Biochemist: The target is an endolysin, with this sequence: MHTVSPRTFSPACIGLVKLFEGFRANVYECPAGIPTIGYGSTRGSDGQPLTLAAPSVTEDEAVALLARDLGGAARSVLRLISVPLTDGQFDALADFVYNLGGGALQRSTLRAKVNRGEHDGIPAEFMKWVRGGGRVLPGLVKRRAAEVRMYCALQPSSRYSVGLQSPFH

The starting design is an 84-residue minibinder: MTKEERLDKLRDKLVLLIAKKMAKAWKESNGDDEEEWLKDLLEVFKEIKPGYTMLLVIARYMNGSTDYEKYKKLLKEFEEVENE

Where do they meet?

Structural biologist: On target helices and loops from Pro123 onward, so residues numbered above 84 are always the target's. The binder's first helix sits by Val130, its second covers Val136, Pro138 and Val141, and its third reaches Pro123, Val148 and Leu154. These structures and binding effects are all computed predictions, and experiments might show otherwise.

Biochemist: With the starting design as the reference, what do phenylalanine 45 to arginine and arginine 60 to isoleucine do?

Structural biologist: Together they are predicted to weaken binding. In the reference, Phe45 rests on Val141, and Arg60 on Pro123 and Leu154. The variant cannot be placed reliably. A charge beside Val141 may be costly, but either mutation could be responsible.

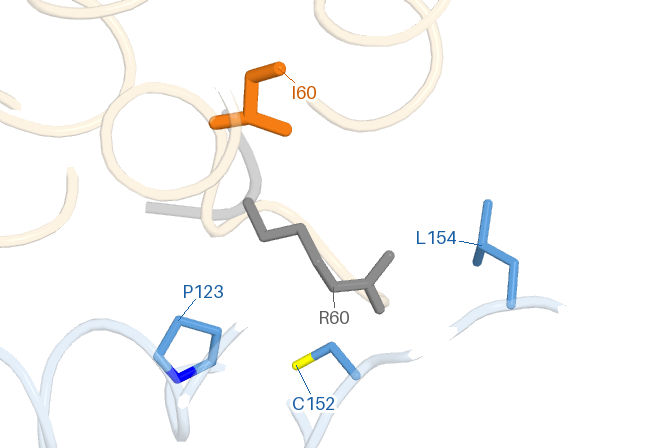
Arginine 60 to isoleucine near Pro123, Cys152 and Leu154, with the old side chain gray, the new one orange and target residues blue. The close-ups each come from a single predicted structure, whose polar contacts are dashed; the discussion ignores those that don't recur across predictions.

Biochemist: And phenylalanine 45 to tyrosine alone?

Structural biologist: That is predicted to be deleterious. No dependable structure emerges, but tyrosine adds only a hydroxyl, so I infer that the nonpolar contact with Val141 accommodates a polar group poorly.

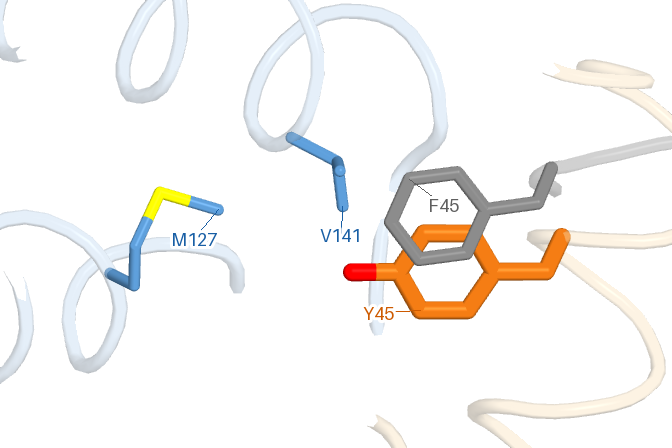
Phenylalanine 45 to tyrosine, with the target's Met127 and Val141.

Biochemist: What about threonine 53 to glutamate, in the third helix?

Structural biologist: It is predicted to strengthen binding, and this design becomes the reference. Thr53 lies against Pro167, whereas Glu53 forms a salt bridge with Arg149, touches Pro156 and hydrogen-bonds to the Ser157 backbone. Its reach and negative charge seem to suit these polar partners.

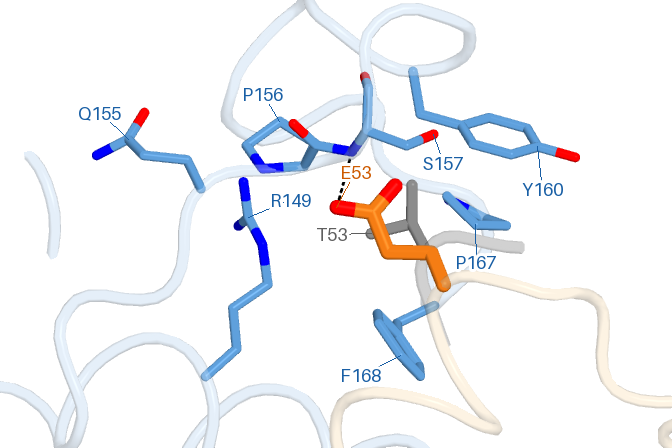
Threonine 53 to glutamate among the target's Arg149, Pro156, Ser157 and Pro167.

Biochemist: How do aspartate 40 to isoleucine and phenylalanine 45 to valine fare?

Structural biologist: They are predicted to diminish binding greatly. The original second-helix residues contact Val136 and Val141, respectively, and the variant's placement is uncertain. Valine may be too short to replace the ring, though its effect cannot be separated from isoleucine's.

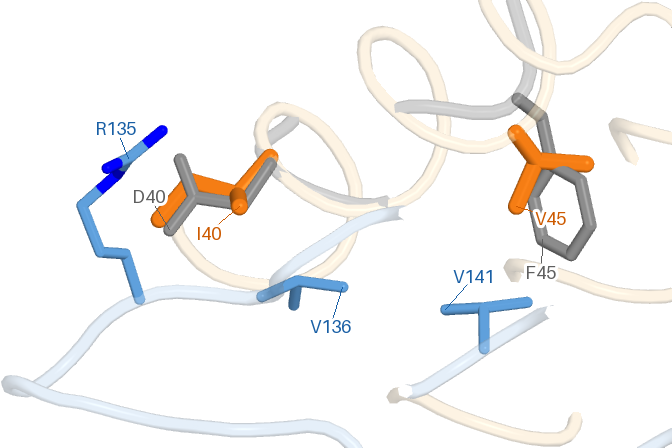
Aspartate 40 to isoleucine and phenylalanine 45 to valine, overlaid on the earlier design's pose near Arg135, Val136 and Val141.

Biochemist: And leucine 56 to glutamate?

Structural biologist: This mutation is predicted to be beneficial and is carried forward. Leu56, in the third helix, has no consistent target contact, and Glu56 only grazes Leu154. Asp40 gains a hydrogen bond to the Val136 backbone, while Glu53 loses its bond to Ser157. The contacts don't clearly explain the gain.

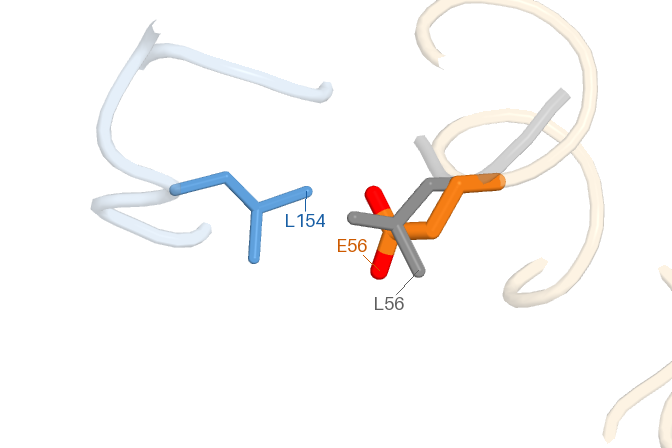
Leucine 56 to glutamate beside the target's Leu154.

Biochemist: What happens with tryptophan 26 to tyrosine plus aspartate 40 to glutamate?

Structural biologist: The pair is predicted to be neutral, so the reference stays. Trp26 lies against Val130, Arg131 and Val136, while Tyr26 meets Lys128 and hydrogen-bonds to the Met127 backbone. Glu40 gains a salt bridge with Arg131 as the binder's Asp32 loses one, so the exchanges may cancel.

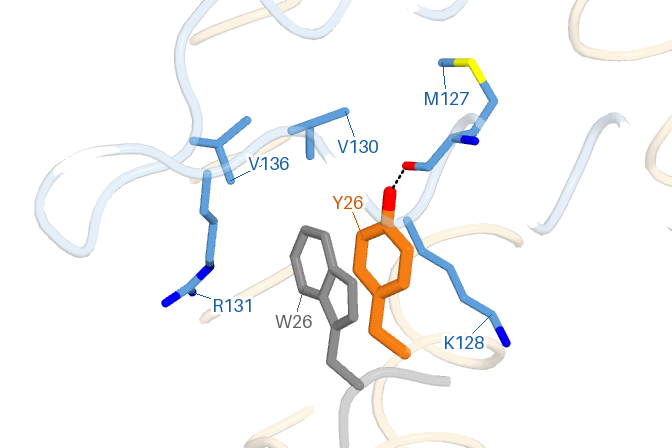
Tryptophan 26 to tyrosine, with the target's Met127, Lys128, Val130 and Arg131.

Biochemist: And tryptophan 37 to glutamine, in the second helix?

Structural biologist: It is predicted to weaken binding. Trp37 spreads across the target loop at Arg131, Gly134, Arg135 and Val136. Gln37 offers a hydrogen bond to Arg131, which apparently cannot replace that broad packing.

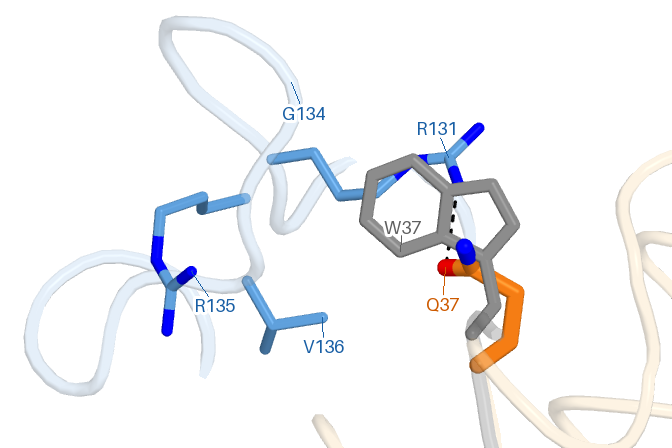
Tryptophan 37 to glutamine beside Arg131, Gly134, Arg135 and Val136.

Biochemist: What does valine 57 to tryptophan do?

Structural biologist: It is predicted to be strongly deleterious. Val57 nestles against Ala145, Val148 and Arg149 on a target helix. The variant has no trustworthy bound arrangement, plausibly because an indole cannot fit there.

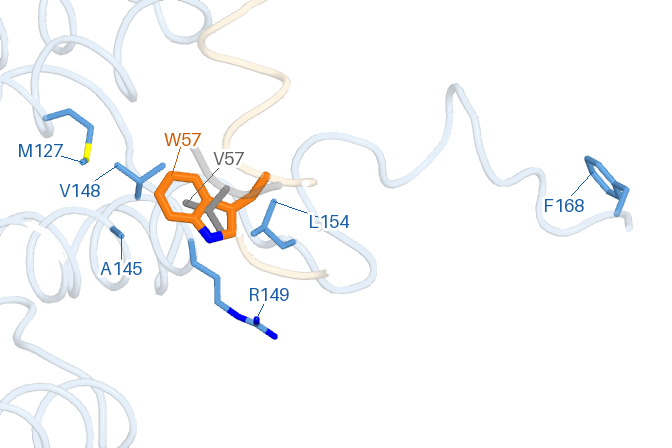
Valine 57 to tryptophan among the target's Ala145, Val148 and Arg149.

Biochemist: And proline 50 to alanine?

Structural biologist: Binding is predicted to weaken sharply, with no reliable placement. Pro50 only brushes His169, so contacts explain little. Proline restricts the backbone, and may shape the loop joining the binder's second and third helices.

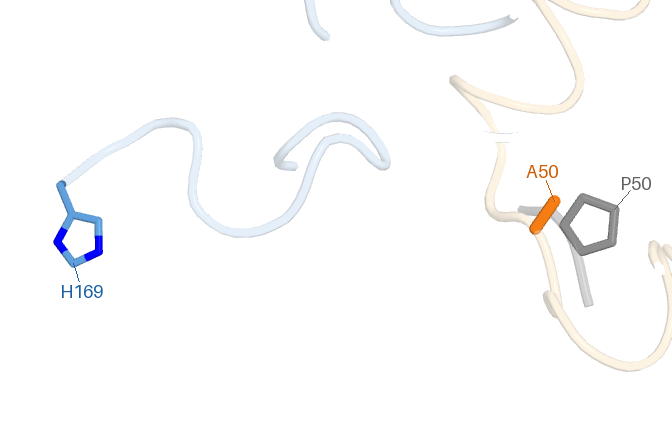
Proline 50 to alanine near the target's His169.

Biochemist: How about methionine 22 to tyrosine with tryptophan 37 to phenylalanine?

Structural biologist: That design is predicted to diminish binding. Met22 skims Met127 and Val130, while Tyr22 settles against Ala124 and Met127. Phe37 touches Val130 and Val136 but gives up Arg131, Gly134 and Arg135. Lost loop coverage may outweigh the new packing, though neither mutation is isolated.

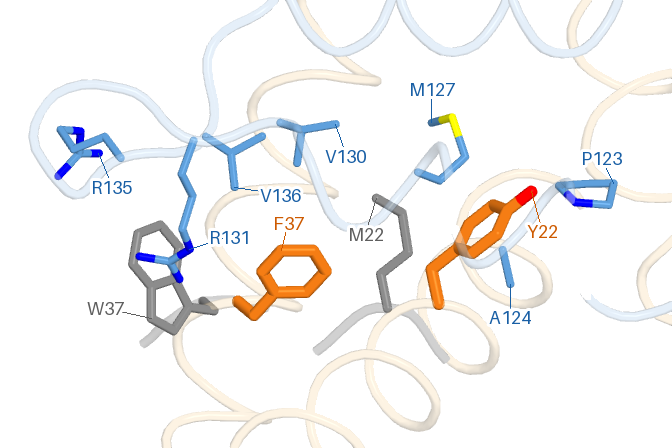
Methionine 22 to tyrosine and tryptophan 37 to phenylalanine, with Ala124, Met127, Val130 and Val136.

Biochemist: And glutamate 47 to glycine?

Structural biologist: It is predicted to weaken binding greatly. Glu47 leans on Pro138, and the variant's position is unresolved. Glycine removes that side chain and may also loosen the second helix.

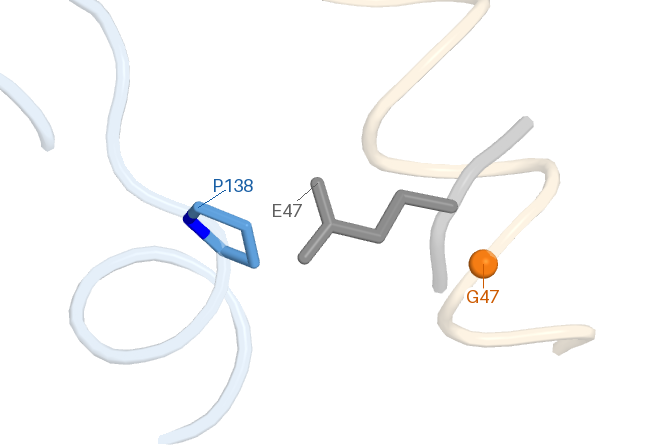
Glutamate 47 to glycine beside the target's Pro138.

Biochemist: What about methionine 54 to phenylalanine?

Structural biologist: Here it is predicted to be deleterious. Both side chains contact Val141 and Ala145, so the local contacts give no explanation. Farther away, Trp26 loses Val136 and Trp37 loses Gly134 and Arg135, which may matter.

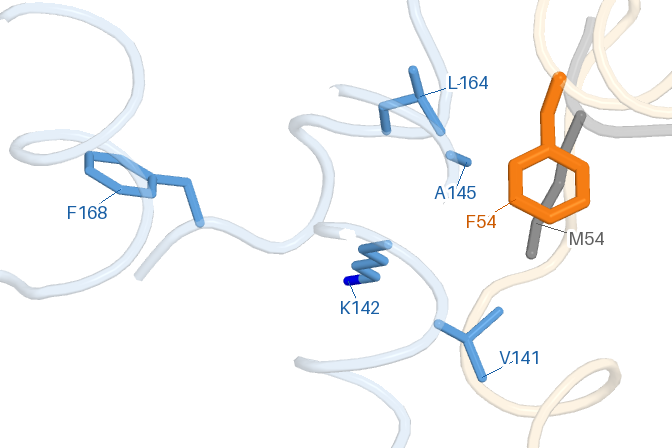
Methionine 54 to phenylalanine near the target's Val141, Ala145 and Phe168.

Biochemist: And tryptophan 37 to phenylalanine with proline 50 to glutamate?

Structural biologist: They are predicted to diminish binding. The binder shifts, Glu50 meets Lys142, and Phe37 reaches Val130 but lacks tryptophan's contacts with Gly134 and Arg135. The smaller ring or the missing proline could each contribute.

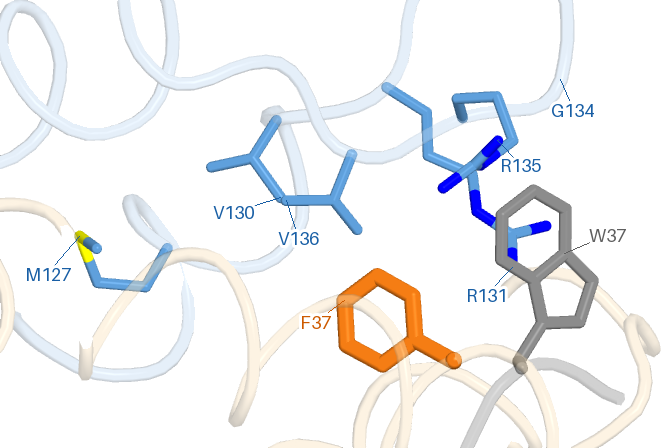
Tryptophan 37 to phenylalanine, with Val130, Arg131, Gly134, Arg135 and Val136.

Biochemist: What do tryptophan 26 to phenylalanine and arginine 60 to leucine do?

Structural biologist: They are predicted to boost binding greatly, and both enter the reference. Phe26 keeps Val130 and Arg131, though not Val136. Leu60 keeps Pro123 and trades Leu154 for Cys152, nonpolar surroundings that plausibly suit leucine better than arginine. The gain belongs to the pair, and comes despite Glu53 losing its salt bridge.

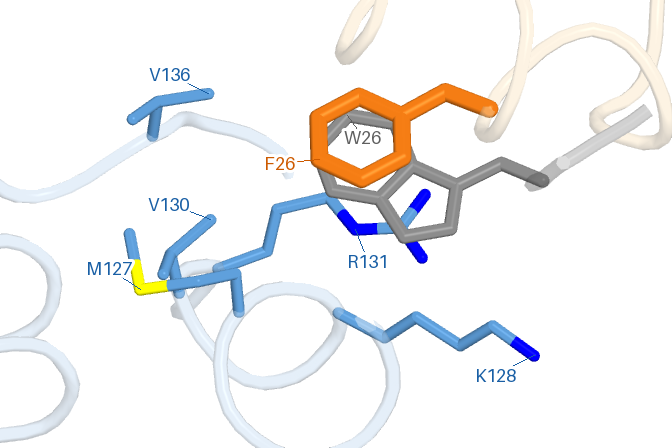
Tryptophan 26 to phenylalanine beside the target's Val130, Arg131 and Val136.

Biochemist: On that reference, what about aspartate 40 to glutamate with methionine 54 to phenylalanine?

Structural biologist: The combination is predicted to strengthen binding and becomes the reference. Glu40 preserves aspartate's packing and backbone hydrogen bond at Val136, while Phe54 adds Phe168 to Val141 and Ala145. Since Phe54 alone fares worse in the earlier reference, its value probably depends on the surrounding mutations.

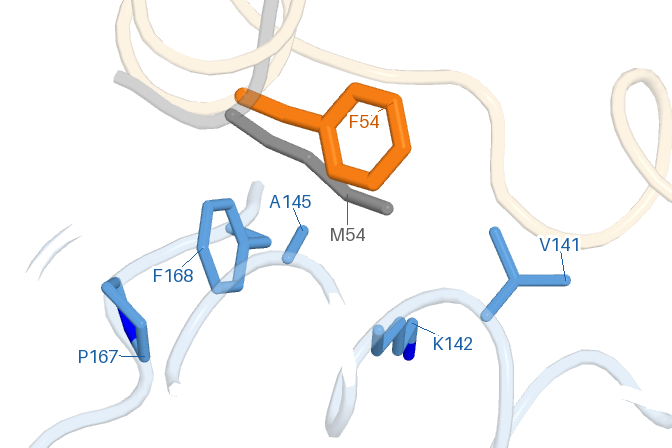
Methionine 54 to phenylalanine among Val141, Ala145, Pro167 and Phe168.

Biochemist: And glutamate 47 to arginine with glycine 51 to asparagine?

Structural biologist: They are predicted to be strongly deleterious. Arg47 scarcely reaches Pro138, glutamate's packing partner, and Ile48 loses Val141. Neither residue at loop position 51 contacts the target consistently, so any effect there is probably on backbone shape.

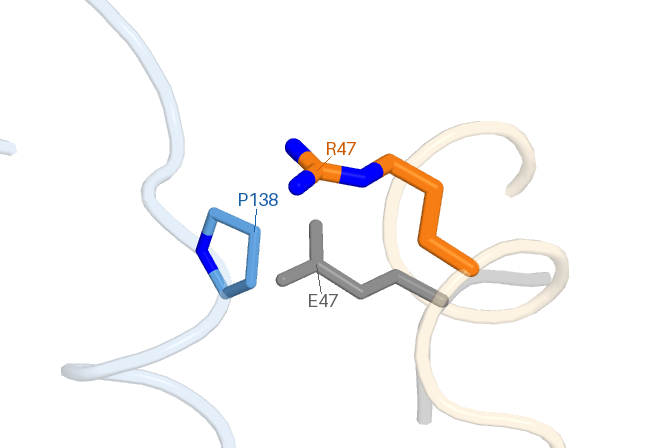
Glutamate 47 to arginine near Pro138, with the old binder overlaid on the new pose.

Biochemist: Which design ranks best overall?

Structural biologist: The one carrying Phe26, Glu40, Glu53, Phe54, Glu56 and Leu60, predicted to bind far better than the start: MTKEERLDKLRDKLVLLIAKKMAKAFKESNGDDEEEWLKELLEVFKEIKPGYEFLEVIALYMNGSTDYEKYKKLLKEFEEVENE

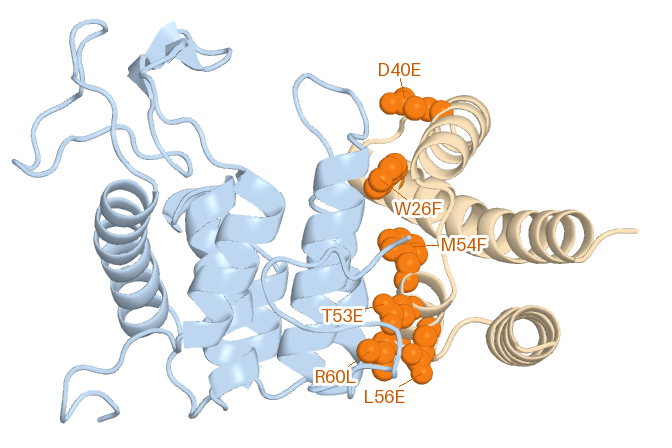
The final complex, with the target pale blue, the binder pale orange and side chains that differ from the start as orange spheres.

Biochemist: So what does this target want from a binder?

Structural biologist: The predictions favor closely fitted nonpolar packing: Phe26 and the broad Trp37 on the loop around Val136, Phe45 and Ile48 on Val141, a small Val57 against Ala145, and Leu60 and Tyr61 by Pro123. Phenylalanine at 54 is favored only in combination. Around that core they favor glutamates, with Glu53 hydrogen-bonding to Ser157 and Glu56 beside Leu154, while either acidic residue at 40 can reach the Val136 backbone.

They disfavor polar or small replacements at 45, smaller side chains at 37, tryptophan's bulk at 57, and replacing Glu47 or Pro50, even though that proline hardly meets the target.